Student: What surface of the target does this binder cover?

Tutor: Mostly the face of a β-sheet and its adjoining loops, where aromatic side chains lie among arginines and lysines. The target is an IS630 family transposase from the Terrabacteria group, possibly a single domain of it. All the structures and mutation effects here are inferred from computed predictions, and none is measured.

Student: Here is the target sequence: MEFFNLKTKQKVQIPDSELKKRRSVRTTSGGKRQERYAAIAVVHEGGKPLQLFKFINKETFDSLDVPETN

And here is the starting design, an 84-residue minibinder: SIDELIRLIDDYVDELAELAERLDEVVFVGEEQESEPARALFRRRGGEIRRRFPGISAETLVLAATVLATSESRDAVRRFLEQQ

Computed backbone of the complex, before any changes:
């Protein structure tokens, strides 16, 4: 899966074996219920962890065979 | 106020997540986008925020939005902004 590293300003390809996925529910400021789906990866920049993140749709979330995280 | 800045960032992240549900494409946080709708959203919301808070850089705005999107915590965003 492709991510964008904001520190290096470069696109990065992350294998599915290194991905996690997340779903959450929140109430927006307009009072609407919103379901959120995301793909998450951690890379190391200068020995420090950097979390890569992007929103995905439910179809993509359901199709990803990766661990779910909080 | 910093609370108003955080609220505007929260609105931007809400719209990004909603847009990701309607698109068949993956949506990043910030200006590097694969789709024109997502790029247009960042330009509009980011522009509004930076006009109201001219001291914030585009990079700081993107990082703050990323912190909010990942943590889902306004307190985390506040701590990030206070360190800038």
């Amino acid at each position: 899966m492709e991510f964008f590293n904001l520190k290096t300003k470069q696109k990065v390809q992350i294998p599915d074996s290194e991905l996690k996925k997340r779903r959450s529910v929140r109430t927006t400021s307009g009072g609407k219920r919103q379901e959120r789906y995301a793909a998450i990866a951690v890379v190391h920049e200068g020995g420090k962890p950097l979390q890569l993140f992007k929103f995905i749709n439910k179809e993509t979330f359901d199709s990803l065979d990766v661990p779910e995280t909080n | 106020s910093i609370d108003e800045l955080i609220r505007l960032i929260d609105d931007y992240v809400d719209e990004l997540a909603e847009l990701a549900e309607r698109l068949d494409e993956v949506v990043f946080v910030g200006e590097e986008q694969e789709s024109e709708p997502a790029r247009a959203l960042f330009r509009r919301r980011g522009g509004e925020i930076r006009r109201r808070f001219p001291g914030i850089s585009a990079e700081t705005l993107v990082l703050a939005a990323t912190v909010l999107a990942t943590s889902e915590s306004r307190d985390a965003v506040r701590r990030f902004l206070e360190q800038q």

Each mutant is compared with the best design so far, the parent. Binder E21, in helix 1, rests against target Y37. Is E21->D expected to increase affinity for the target?

Tutor: No; no change is expected, so the parent stays. D21 only grazes target Y37, N57 and K58, and binder V29 loses its contact with target F53. The shorter side chain keeps the charge, and the lost packing apparently matters little.

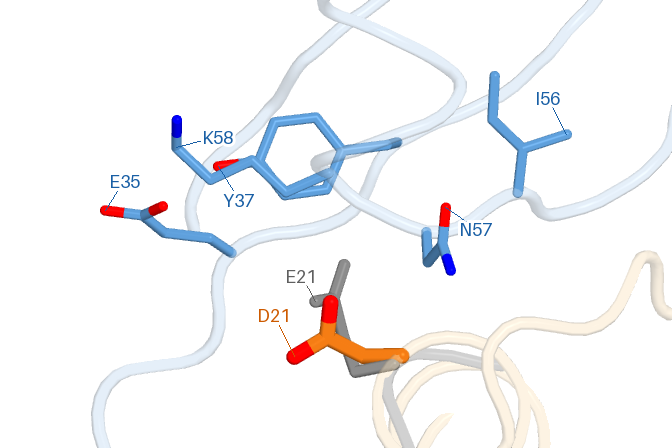
E21->D, with the old side chain in gray, the new one in orange, and target E35, Y37, I56, N57 and K58 in blue. Here and below, any dashes link polar atoms that lie close in one sampled model; only those that persist from model to model count as bonds in the text.

Student: Binder A69, in helix 3, lies against target F53 and F55 and makes a backbone hydrogen bond to target R22. Would the binder bind better or worse after A69->D?

Tutor: Far worse, the prediction says. The mutant has no reliable placement on the target, so there are no new contacts to read. Burying a carboxylate against aromatic rings probably costs it water without supplying a replacement partner.

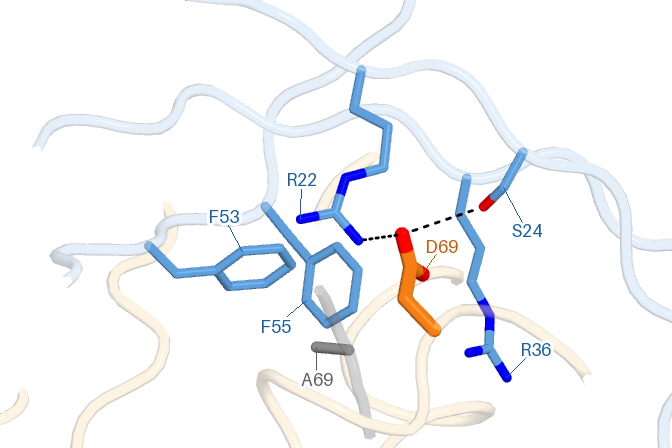
A69->D, with the old binder laid onto the new pose, near target R22, F53 and F55.

Student: Does A69->F, facing those same rings, help or hurt?

Tutor: It is predicted to hurt badly, again leaving the binding position uncertain. Since a hydrophobic replacement fares poorly too, the likely problem is space: alanine fits where both larger residues struggle.

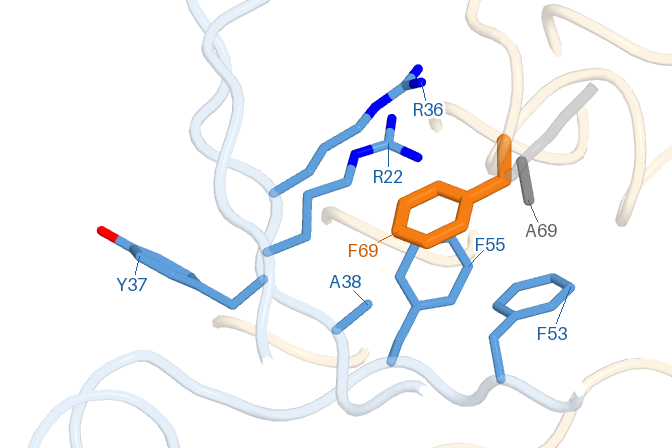
A69->F among target R22, R36, F53 and F55.

Student: Binder A20, in helix 1, also touches target F55. Is A20->L expected to increase affinity?

Tutor: No; a large decrease is expected, and no trustworthy complex emerges. The helix probably sits too close to target F55 to accommodate leucine.

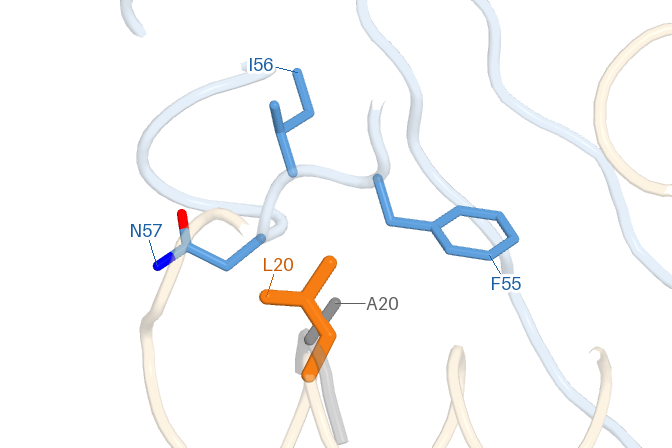
A20->L beside target F55, I56 and N57.

Student: Binder T70, in helix 3, contacts target F53 and hydrogen-bonds through its backbone to target R22. Would binding be better or worse after T70->A?

Tutor: Better, as modelled, and this mutant becomes the parent. A70 keeps both contacts, while binder E34 gains a salt bridge with target K11. Alanine favors a helix more than β-branched threonine does, so it may steady this segment or sit more easily against the ring.

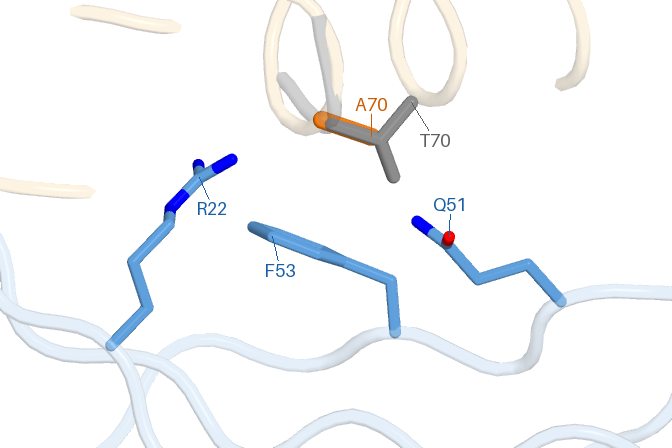
T70->A beside target R22, Q51 and F53.

Student: In the loop just beyond, binder E72 forms a salt bridge with target R22 and a hydrogen bond to target S24. Does E72->S help or hurt?

Tutor: It hurts predicted binding greatly. S72 loses both interactions and merely brushes target R36. Binder A69 also loses its hydrogen bond to target R22, and binder E34 switches from target K11 to K54. Glutamate may hold the arginine where the binder backbone can reach it, which short, neutral serine cannot do.

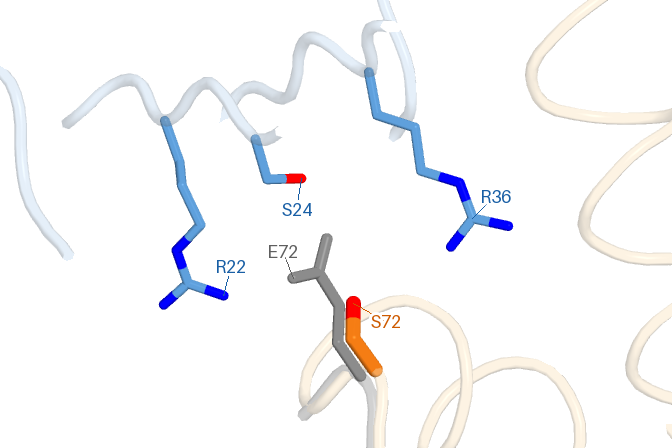
E72->S with target R22, S24 and R36.

Student: Binder E25, in the loop after helix 1, has no consistent partner on the target. Is E25->L expected to raise affinity?

Tutor: No; a large drop is expected. L25 makes only glancing contact with target F55 and I56, which doesn't explain the loss. Perhaps this loop needs a polar or acidic residue near the target's lysines.

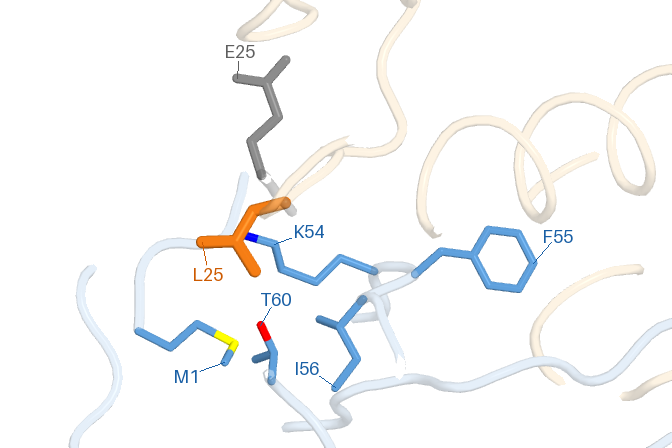
E25->L near target K54, F55 and I56.

Student: Back at binder E72, with its links to target R22 and S24, would binding be better or worse after E72->Q?

Tutor: Worse, according to the prediction. Q72 keeps the hydrogen bond to target S24 but loses the salt bridge. Glutamine has glutamate's reach without its charge, and it costs less than serine does, suggesting that both properties contribute.

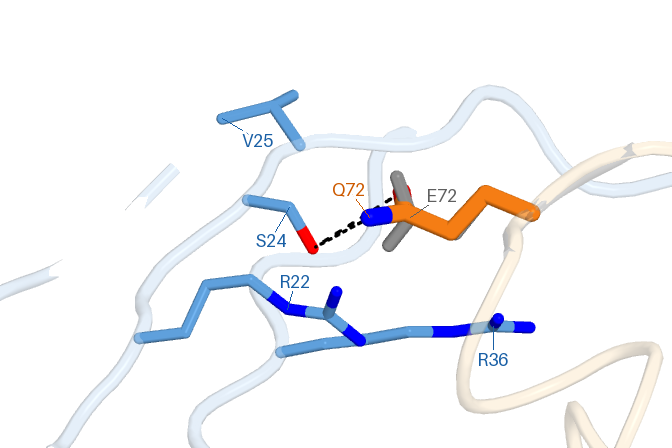
E72->Q with target R22, S24, V25 and R36.

Student: The binder's own R22, in helix 1, makes no lasting contact with the target. Does R22->E help or hurt?

Tutor: Neither; predicted binding is about the same, and the mutation is not kept. Binder E22 finds no regular partner either, which is probably why reversing the charge is tolerated.

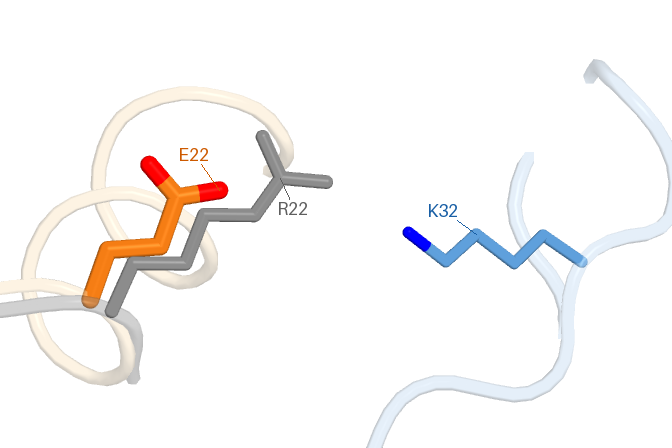
Binder R22->E, shown with target K32.

Student: In the current parent, binder E21 only skims target E35 and N57. Is E21->S expected to increase affinity?

Tutor: No; it is expected to stay similar, so the parent stands. S21 just reaches target N57. As with aspartate, shortening this side chain seems to sacrifice little.

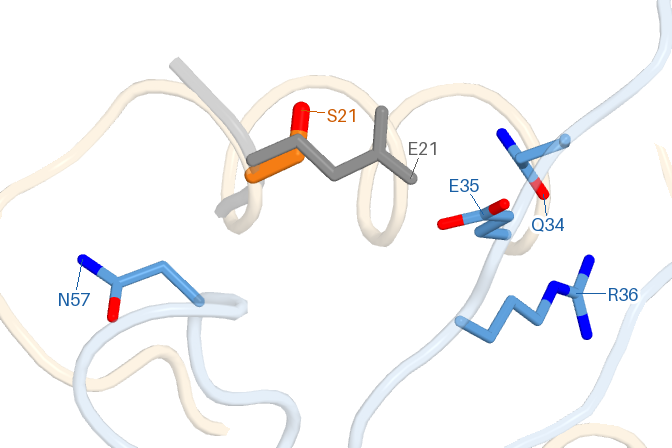
E21->S near target Q34, E35, R36 and N57.

Student: Binder loop residue F28 touches target E2, F3, F4 and K54 in the starting design, but has no stable contact in this parent. Would binding be better or worse after F28->L?

Tutor: Neither, it is predicted to be similar, and F28 stays. L28 settles against target F53 and F55. Either hydrophobic residue may serve in this loop, and a new contact need not bring a net gain.

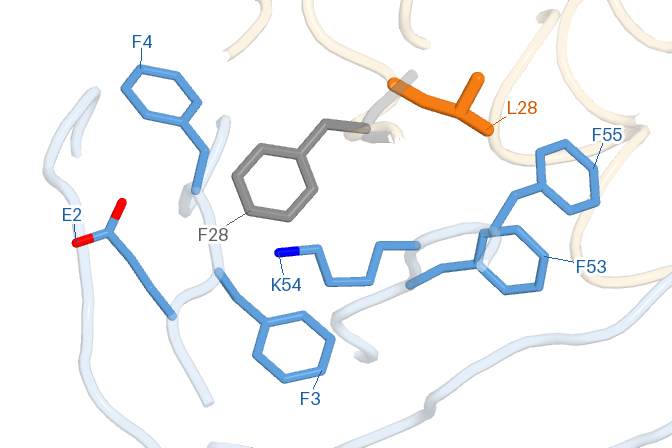
F28->L with target F4, F53, K54 and F55.

Student: Binder D10, in helix 1, forms a salt bridge with target R26. Does D10->Y help or hurt?

Tutor: It hurts the computed binding. Y10 lies against target R26, and binder D14 gains packing there too, but position 10's salt bridge is gone. This arginine seems better served by an opposite charge than by a ring.

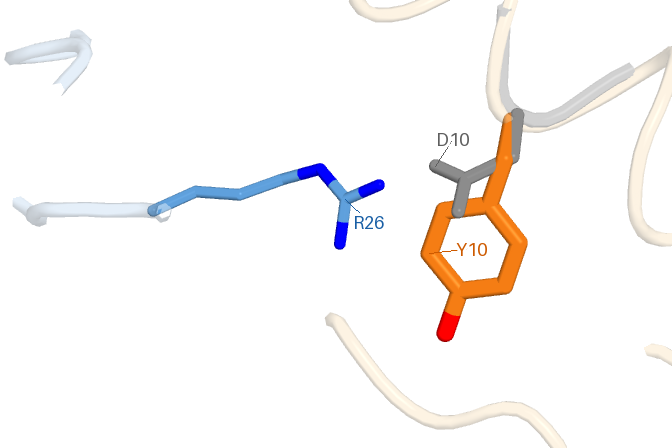
D10->Y beside target R26.

Student: Binder D24, in the loop leaving helix 1, makes only faint contact with target N57. Is D24->G expected to increase affinity?

Tutor: Yes, an increase is expected, and the new parent carries it along with T70->A. G24 forms a hydrogen bond with target N57, backbone to backbone. Glycine allows backbone angles that other residues find difficult, which may let the loop line up with the target's strand.

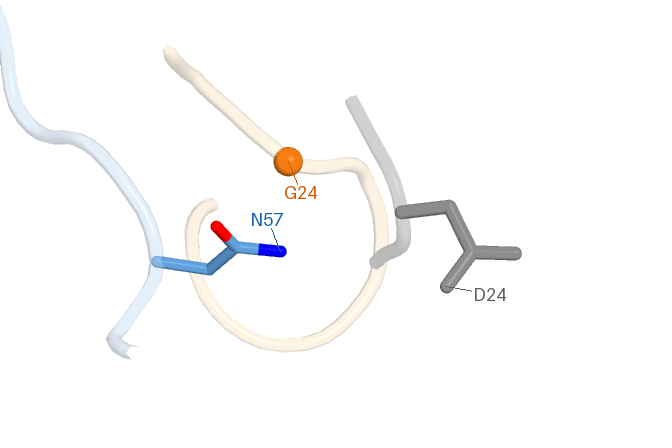
D24->G beside target N57.

Student: Binder E18, in helix 1, lightly brushes target Q34. Would the binder bind better or worse after E18->Q?

Tutor: Neither, the modelled binding is similar, so E18 remains. Q18 touches target Q34 just as lightly, and the charge seems dispensable in this parent.

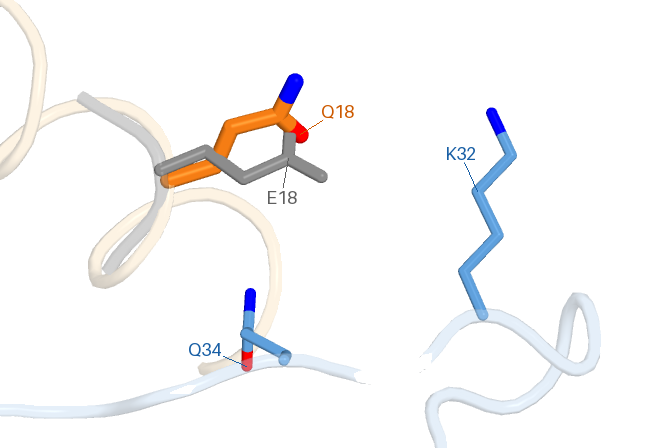
E18->Q near target K32 and Q34.

Student: Binder loop residue V29 leans on target F4. Does V29->A help or hurt?

Tutor: It is predicted to help, and this mutant becomes the parent. A29 still meets target F4, and now binder V27 does too, although binder E21 loses a hydrogen bond to the backbone of target K58. The smaller side chain may let the loop settle more closely around the ring.

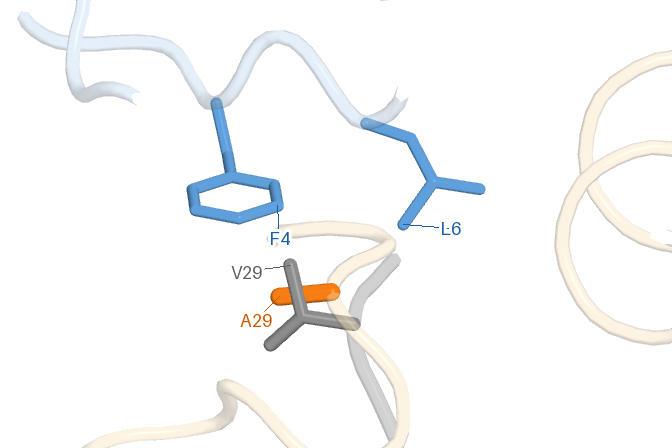
V29->A beside target F4 and L6.

Student: In the same loop, binder V26 shares a main-chain hydrogen bond with target F55. Is V26->I expected to increase affinity?

Tutor: No; a large decrease is expected. I26 loses that bond and hardly reaches target F55. Binder V27 also comes away from target K54, and binder F28 from target F53. Even one extra carbon may be enough to push this stretch off the strand.

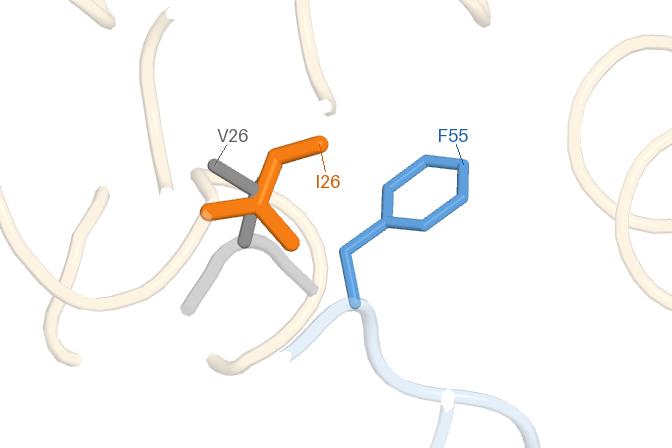
V26->I beside target F55.

Student: Binder E21 is in marginal contact with target E35 and N57. Would binding be better or worse after E21->H?

Tutor: Far worse, by prediction, with no dependable bound arrangement to explain why. Aspartate and serine are tolerated in earlier parents, so histidine's bulky ring is a likelier cause than the loss of charge.

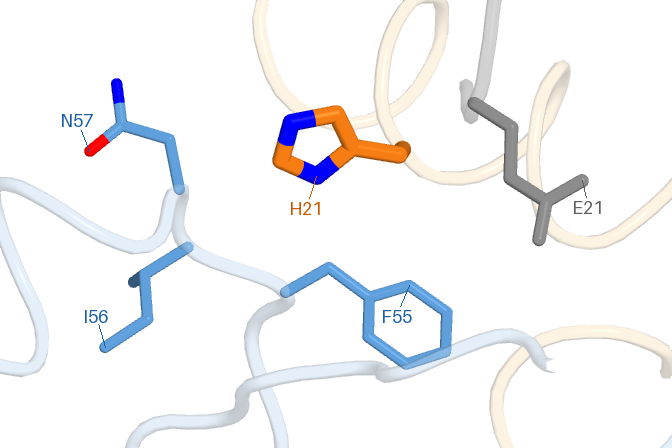
E21->H, with the old binder laid onto the new pose, near target F55, I56 and N57.

Student: Binder G24 has its backbone hydrogen bond with target N57. Does G24->T help or hurt?

Tutor: It is expected to hurt severely, and the mutant cannot be placed with confidence. Branched threonine probably resists the loop shape that glycine allows, which fits glycine's advantage over aspartate too.

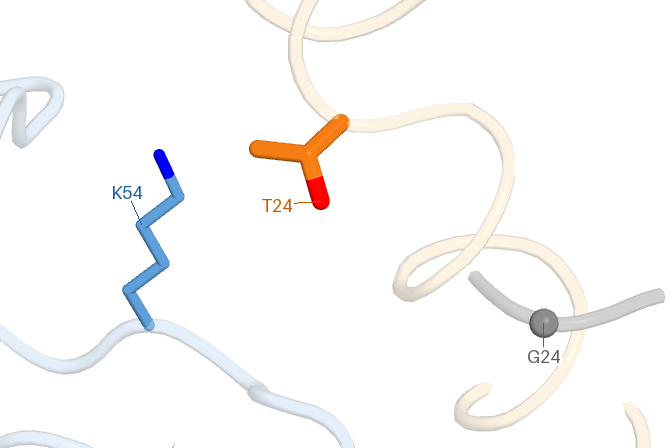
G24->T, with the old binder laid onto the new pose, shown with target K54.

Student: Which design comes out best overall?

Tutor: The one combining T70->A, D24->G and V29->A. It is predicted to bind far better than the starting design, and its interface is modelled with confidence. Its sequence is: SIDELIRLIDDYVDELAELAERLGEVVFAGEEQESEPARALFRRRGGEIRRRFPGISAETLVLAATVLAASESRDAVRRFLEQQ

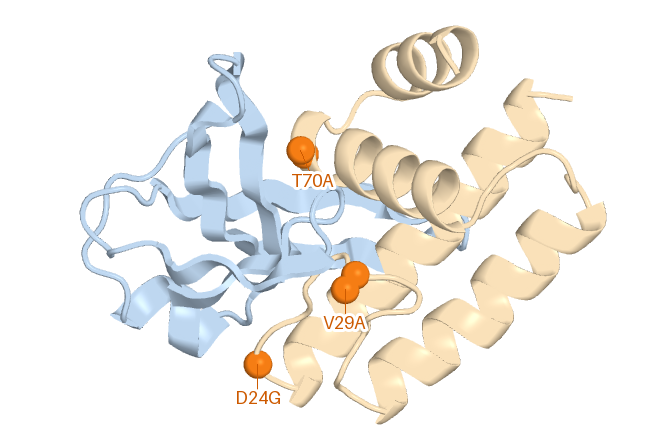
The whole final complex, with the target in pale blue, the binder in pale orange, and the side chains that differ from the start as orange spheres.

Student: So what does this target want from a binder?

Tutor: The predictions favor a close hydrophobic fit over its aromatic residues. Binder V13, L16, A17, A20, F28 and A69 cover target F55, while binder F28, A69 and A70 meet target F53. Binder V27 and A29 lie on target F4, and binder V62 and L63 on target L6. Not all of these are probed by mutation, but alanine is preferred to every alternative tried at binder positions 20, 29, 69 and 70, whereas position 28 accepts phenylalanine or leucine.

Around that patch, they favor acids facing the target's arginines: binder D10 for target R26, binder E72 for target R22, and, judging from contacts alone, binder D14 for target R26 and R36. They also favor a loop that pairs its backbone with target N57 and F55, through binder G24 and V26. Between those sits binder E25, which forms a salt bridge with target K54 in the final design.

The predictions argue against adding bulk or burying charge at the close-fitting alanines, removing the acids at binder positions 10, 25 and 72, enlarging binder G24 or V26, and placing histidine at binder position 21. There appears to be more freedom at binder positions 18 and 22, and for small polar residues at 21.